# Mutating an antibody Fv against a glutamyl-tRNA amidotransferase

A methionine, one of several clustered among lysines on a helical surface, marked this site on glutamyl-tRNA amidotransferase from a Marinimicrobia bacterium. All structures and outcomes here were computed, and none was measured.

Target sequence, possibly a single domain: MIDNIKVHLKNAMVNKDKNRITALRNIIAKLKAKEIEKKENLSDAESLKVLQSMGKQLKESISQFTKGNRKDLADKEQEELDILNEFLPTPLSEAEMSIIIDEVINSINATSMSDMGKVMGMSIAKMEGRGDGALISKIVKDKLS

Starting Fv: VH: EVQLQQSGAELVRPGALVKLSCKASGFIIDYSFIHWVKQRPEQGLELIGWIFPSDGDTIYDPKFQDKASITADTSSNTAYLQLSSLTSEDTAVYYCARSYGLNFDYWGQGTTLTVSS VL: DIKMTQSPSSMSASLGESVTITCKASRDIGLFLSWYQQKPWKSPKTLIYYTSNLADGVPSRFSGSGSGQDYSLTISSLESDDTATYYCLQQNDAVGTFGSGTKLELK

Backbone model:
Amino acid sequence: MIDNIKVHLKNAMVNKDKNRITALRNIIAKLKAKEIEKKENLSDAESLKVLQSMGKQLKESISQFTKGNRKDLADKEQEELDILNEFLPTPLSEAEMSIIIDEVINSINATSMSDMGKVMGMSIAKMEGRGDGALISKIVKDKLS
Amino acid sequence: EVQLQQSGAELVRPGALVKLSCKASGFIIDYSFIHWVKQRPEQGLELIGWIFPSDGDTIYDPKFQDKASITADTSSNTAYLQLSSLTSEDTAVYYCARSYGLNFDYWGQGTTLTVSS
Amino acid sequence: DIKMTQSPSSMSASLGESVTITCKASRDIGLFLSWYQQKPWKSPKTLIYYTSNLADGVPSRFSGSGSGQDYSLTISSLESDDTATYYCLQQNDAVGTFGSGTKLELK
Repeated sequence: MIDNIKVHLKNAMVNKDKNRITALRNIIAKLKAKEIEKKENLSDAESLKVLQSMGKQLKESISQFTKGNRKDLADKEQEELDILNEFLPTPLSEAEMSIIIDEVINSINATSMSDMGKVMGMSIAKMEGRGDGALISKIVKDKLS
Repeated sequence: EVQLQQSGAELVRPGALVKLSCKASGFIIDYSFIHWVKQRPEQGLELIGWIFPSDGDTIYDPKFQDKASITADTSSNTAYLQLSSLTSEDTAVYYCARSYGLNFDYWGQGTTLTVSS
Repeated sequence: DIKMTQSPSSMSASLGESVTITCKASRDIGLFLSWYQQKPWKSPKTLIYYTSNLADGVPSRFSGSGSGQDYSLTISSLESDDTATYYCLQQNDAVGTFGSGTKLELK
């Protein structure tokens, strides 16, 4: 995965796309840090986990900046997230997440807030990294209220 | 970048009330689950309860239902644990932790509470 | 109330070995079991959730398995940094229950 991202970085440098260069360098740096920790190259699966973690952090940053009325910073983080998403599986829509959550709720006959941990855990596992934790919890809370 | 920063150590007398804080940065607590955990050296780890900060709904372990009160202030991005009628049994380290379901992915650094007679 | 019986309570092992820590629940908890590592004077760190899912940043030499009432954490290729106390946590209930812990020391 790193080699593919490096090709994209070289193209961004040729095109003088400063924001894209910065985003791709951040991704490479994060992957490299994990390779140094492991003391060997990452598999594609390991690389995807690193990118998914970066995506979660960016989404949380965007929410924090939006809550603080810092649209300028939220937009900057959103641009980095959009570039990161080019290398990730397509995120689930709210409708797609809702379908999976309904399946889980029905499978264990979940009825109340006491079941939220189980519903959340099973739903996130079924979504295979394509779901948004904060949105899942909001949907689950609404369905179990 | 995600952090849970807990308030400082407390030394209090029996019968008192204390309020511990857990301030989040790098995420909005509204739609996360914030858990509180008690740790005594001889007793290991105990879950006290958790809160869904968006609407303030809480669930407590029955052992703590008359001892603990968990609240959150979404405008300050902070969760709180209030402990009442303190005794020596309440001497412990208290942690906050974030989850989305079953994964406690971030923990605060802990707050030491000492109740001395 | 679900009781978690964790064993062993303590153990020693050599670098490069594999060890297995077990938890037994007093009743069926499905896949709602997690594993935590805690070093002295540090916060717990999540290793495994939903029985077998690695938490972010946890190396693959940690693995979890089990179902029903019987669960295991396996640590392969032990490193000196693995000296810690390990806890299981059942989350089948609205508020879960930790195991009593396993203290692992590297020789």

Numbering runs sequentially along each chain, and binder residues are marked VH or VL. Each round mutated the baseline, the best design up to that point.

## Round 1: VH F33Y and F52R

With VH F33Y and F52R in place, predicted binding was far weaker than for the starting baseline. No reliable pose emerged. VH Phe33 (CDR-H1) had rested against target Met116 and Met120, and VH Phe52 (CDR-H2) against Ser137 and Lys141. A hydroxyl among methionines or an arginine beside lysine could each have been costly.

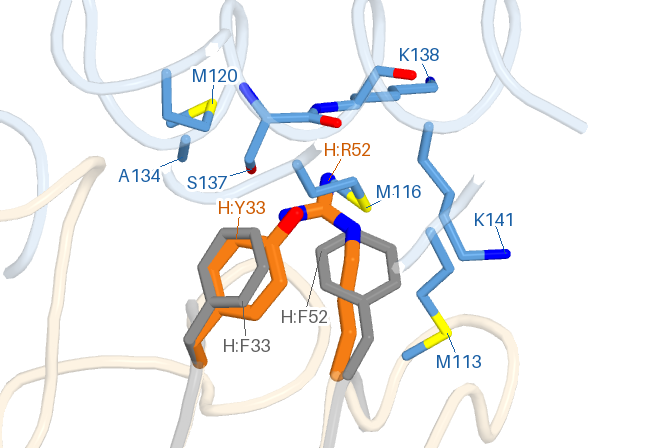
VH F33Y and F52R overlaid on the earlier pose near target Met116, Met120 and Lys141, with old side chains gray, new ones orange and target residues blue. In every panel, a dashed line is a polar contact in that particular model; the text counts only contacts that most of the models share.

## Round 2: VH S99A

The binder bearing VH S99A was predicted to engage the target less tightly than the baseline. Its placement was uncertain. VH Ser99 (CDR-H3) had made no consistent target contact, so the contacts left the loss unexplained.

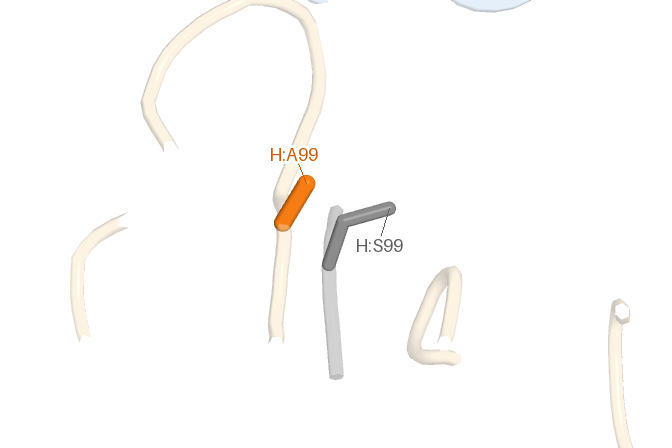
VH S99A, with no target residue close enough to draw.

## Round 3: VH G26K and Y100R

Together, VH G26K and Y100R hurt predicted binding badly. The model could not place the variant. VH Gly26 (CDR-H1) had grazed target Glu60 and Ser61, while VH Tyr100 (CDR-H3) had covered Gly133 and Ala134. Losing that ring, or adding positive charge near a lysine-rich surface, may have been responsible.

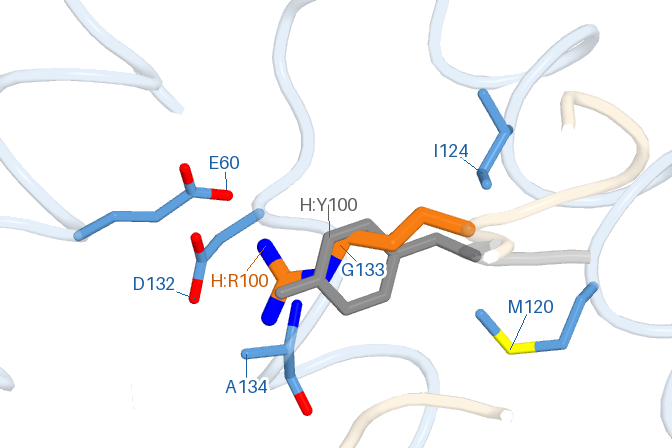
VH Y100R overlaid on the earlier pose near target Met120, Gly133 and Ala134.

## Round 4: VH Y31M and VL L54I

With VH Y31M and VL L54I, modelled binding fell far below the baseline. The pose was unresolved. VH Tyr31 (CDR-H1) had lain against target Ala134 and Lys138, with a backbone hydrogen bond to Ser137. VL Leu54 (CDR-L2) had no steady contact then, making the lost ring the likelier, though unproven, cause.

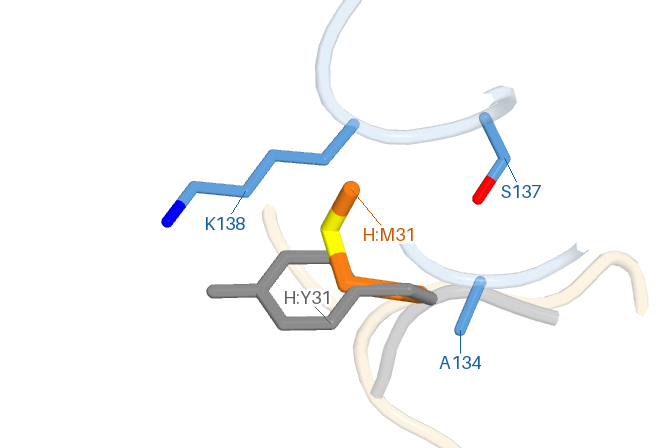
VH Y31M overlaid on the earlier pose near target Ala134, Ser137 and Lys138.

## Round 5: VH D57E and T58S

The binder bearing VH D57E and T58S was predicted to engage more tightly and became the baseline. In CDR-H2, VH Glu57 kept the aspartate's Met113 contact and Lys141 salt bridge but no longer leaned against that target lysine. VH Ser58 lost the threonine's faint touch on Met113. VH Phe52 gained target Met116, while VH Leu102 lost Gly117. The longer acid may have bridged more comfortably, but neither mutation was tested alone.

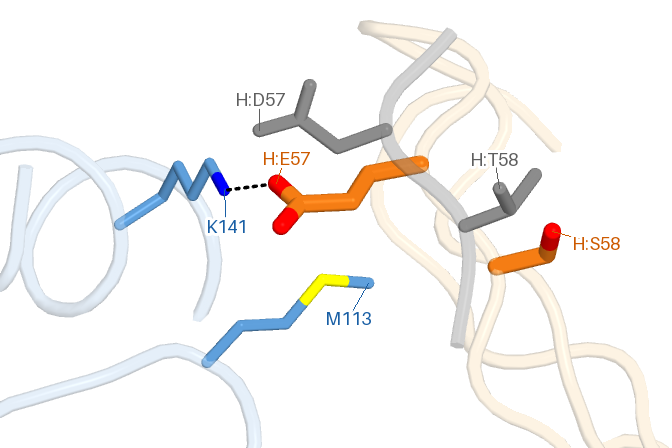
VH D57E and T58S beside target Met113 and Lys141.

## Round 6: VH Y100F and G101T

Pairing VH Y100F with G101T hurt computed binding severely. No dependable pose was found. VH Tyr100 had contacted target Met120, Gly133 and Ala134, and VH Gly101 had skimmed Gly117, Met120 and Gly121. A branched side chain may not have fitted so near the helix.

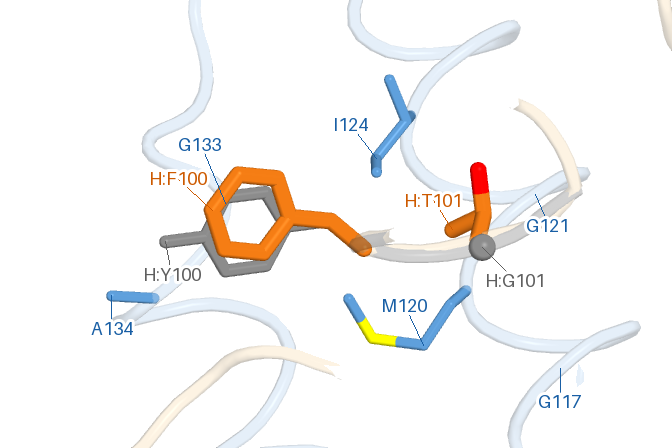
VH Y100F and G101T overlaid on the earlier pose near target Gly117, Met120 and Ala134.

## Round 7: VH F33L

With VH F33L in place, predicted binding was stronger, and the mutation was kept. Leucine met target Met116 and Met120 as phenylalanine had, and VH Leu102 regained Gly117. A smaller hydrophobe perhaps let the neighboring loop settle closer.

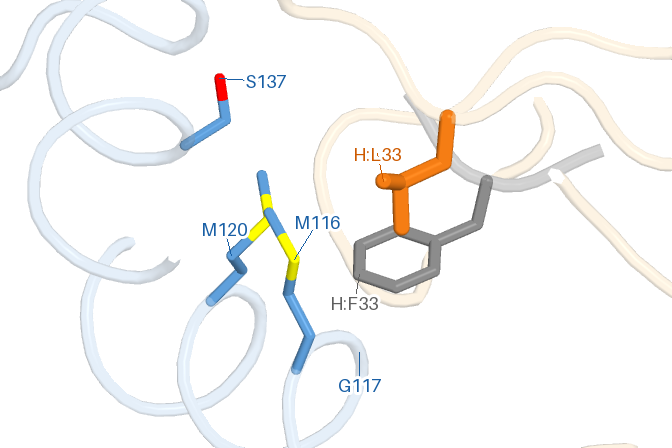
VH F33L beside target Met116, Gly117 and Met120.

## Round 8: VH F27T and S58Y

The binder bearing VH F27T and S58Y was expected to engage more tightly and replaced the baseline. VH Thr27 (CDR-H1) retained the phenylalanine's contact with target Glu60 and added a hydrogen bond to it. VH Tyr58, like the serine, only brushed Met113, and VH Leu33 lost Met120. A hydroxyl suits a carboxylate, which plausibly explained the gain, although the pair was not separated.

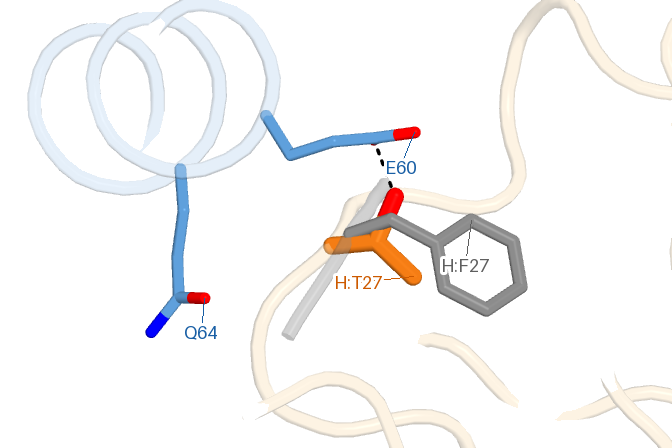
VH F27T beside target Glu60 and Gln64.

## Round 9: VH G26E and D30I

Combining VH G26E and D30I hurt predicted binding greatly. Where glycine had grazed target Glu60 and Gln64, VH Glu26 formed a salt bridge with Lys56, but VH Ile30 (CDR-H1) forfeited the aspartate's bridge to Lys67. The pose shifted, and VL Asp56 paired with target Lys49. Meanwhile VH Thr27 lost its hydrogen bond and VH Ile28 left Ser63 and Gln64. The new bridges apparently could not compensate for the loosened CDR-H1.

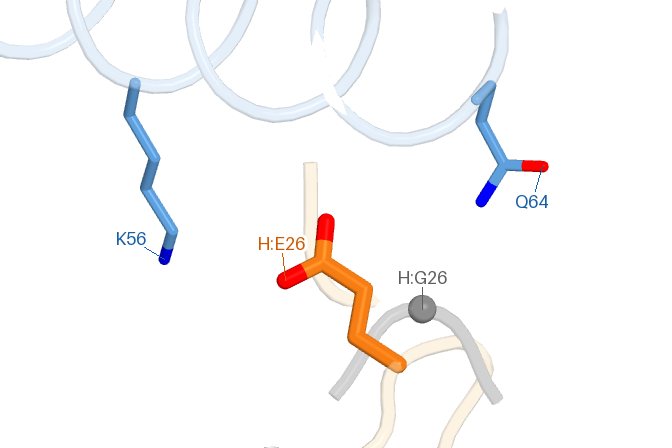
VH G26E beside target Lys56 and Gln64.

## Round 10: VH I28S

With VH I28S, modelled binding was weaker than for the baseline. VH Ile28 (CDR-H1) had nestled against target Ser63, Gln64 and Lys67, which serine hardly reached. Even this polar patch seemed to reward nonpolar bulk.

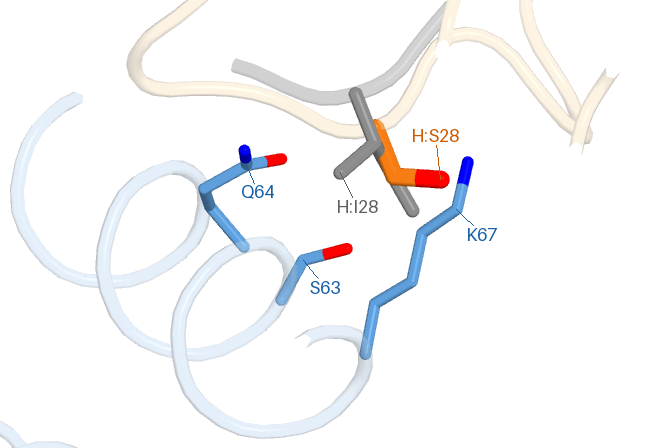
VH I28S beside target Ser63, Gln64 and Lys67.

## Round 11: VH Y100F

The binder bearing VH Y100F was predicted to engage about as tightly as the baseline, which stayed. Phenylalanine preserved the contacts with target Met120, Gly133 and Ala134, while VH Asp105 came near like-charged Glu60. The hydroxyl looked dispensable, pointing to G101T as the problem in round 6.

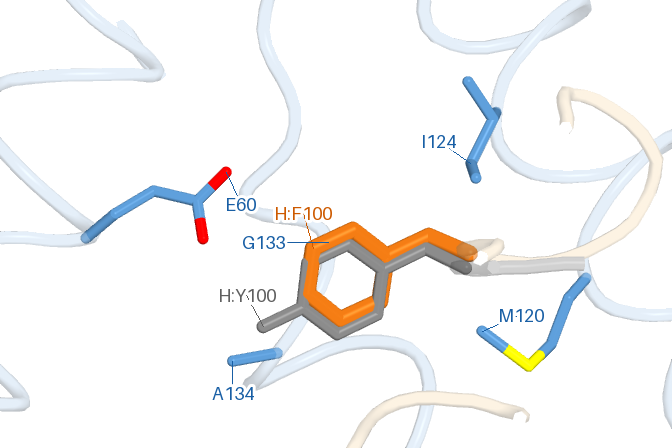
VH Y100F beside target Met120, Gly133 and Ala134.

## Round 12: VH Y58I and D105A

Jointly, VH Y58I and D105A hurt computed binding heavily. The variant had no trustworthy pose. VH Tyr58 had been marginal against target Met113, whereas VH Asp105 (CDR-H3) had formed a salt bridge with Lys56, making the deleted charge the stronger suspect.

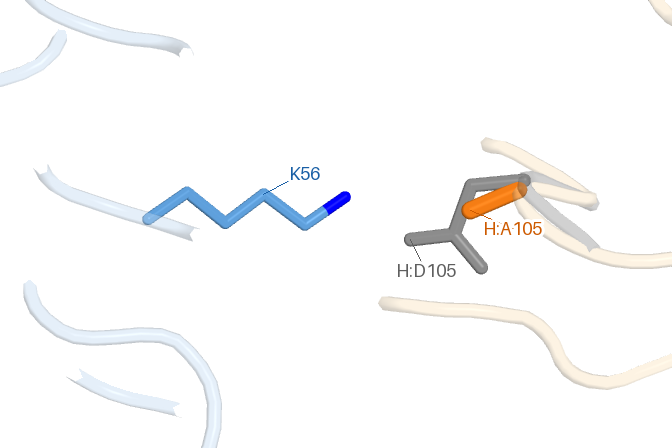
VH D105A overlaid on the earlier pose near target Lys56.

## Round 13: VH Y58H and VL N92D

With VH Y58H and VL N92D, predicted binding was about the same, so neither was kept. VH His58 remained peripheral to target Met113. VL Asp92 (CDR-L3) retained the asparagine's backbone hydrogen bond to Lys118 and added a salt bridge, without evident net benefit.

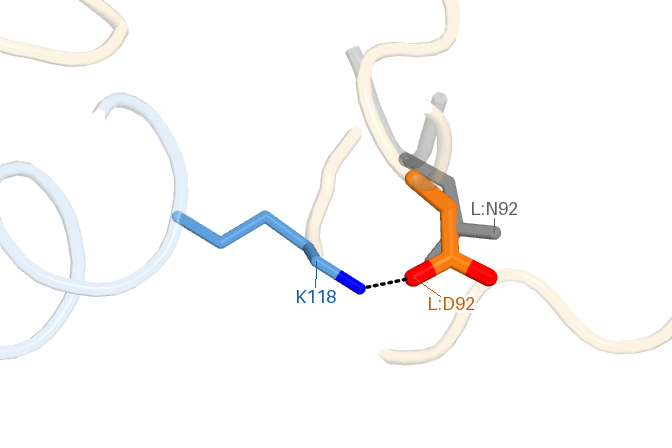
VL N92D beside target Lys118.

## Round 14: VH L33I and VL Y50H

The binder bearing VH L33I and VL Y50H was predicted to engage far less tightly than the baseline. Its position could not be established. VH Leu33 had touched target Met116, and VL Tyr50 (CDR-L2) had covered Met122 and Ala125. Either isoleucine's different branching or histidine's smaller, more polar ring could have spoiled the fit.

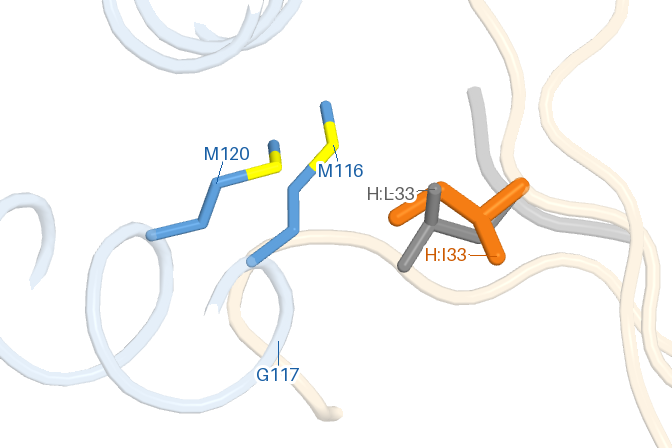
VH L33I overlaid on the earlier pose near target Met116 and Met120.

## Round 15: VH I28T and G101F

The VH I28T and G101F pair hurt modelled binding sharply. The Fv adopted a different pose, with VH Phe101 against target Asn15, away from the glycine's neighbors Gly117, Met120 and Gly121. VH Thr28 kept none of isoleucine's contacts. As with threonine earlier, position 101 probably lacked room.

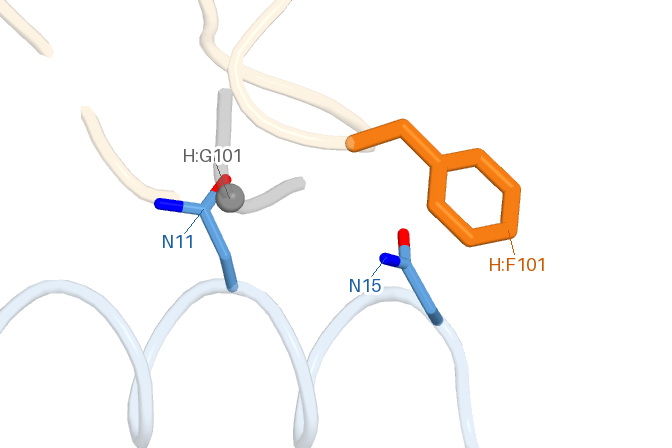
VH G101F near target Asn11 and Asn15, with the old binder overlaid on the new pose.

## The best design

The round 8 design finished best, carrying VH F27T, F33L, D57E and T58Y relative to the start. Its predicted binding was far stronger than the starting Fv's, and its interface was confidently modelled.

Final Fv: VH: EVQLQQSGAELVRPGALVKLSCKASGTIIDYSLIHWVKQRPEQGLELIGWIFPSDGEYIYDPKFQDKASITADTSSNTAYLQLSSLTSEDTAVYYCARSYGLNFDYWGQGTTLTVSS VL: DIKMTQSPSSMSASLGESVTITCKASRDIGLFLSWYQQKPWKSPKTLIYYTSNLADGVPSRFSGSGSGQDYSLTISSLESDDTATYYCLQQNDAVGTFGSGTKLELK

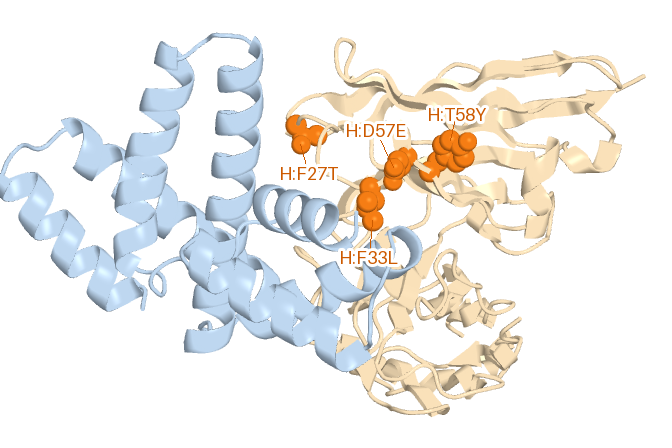
The final complex, with the target pale blue, the binder pale orange and the mutated side chains as orange spheres.

## What the target wanted

The predictions favored nonpolar contact with the target's methionine cluster: VH Trp50 and Ile59 at Met113, VH Leu33 and Phe52 at Met116, and VL Phe32 and Tyr50 at Met122. They also favored aromatics at VH 31 and 100 over Ala134, and isoleucine at VH 28.

Around these, the best design set acids against target lysines: VH Asp30 with Lys67, VH Asp55 and Glu57 with Lys141, and VH Asp105 with Lys56. VH Thr27 and Arg98 complemented target Glu60. Extra salt bridges did not guarantee a predicted gain.

The clearest changes to avoid were serine at VH 28 and alanine at VH 99. Evidence from paired mutations also argued against replacing VH Gly101, removing the lysine-facing acids or adding positive charge at the interface.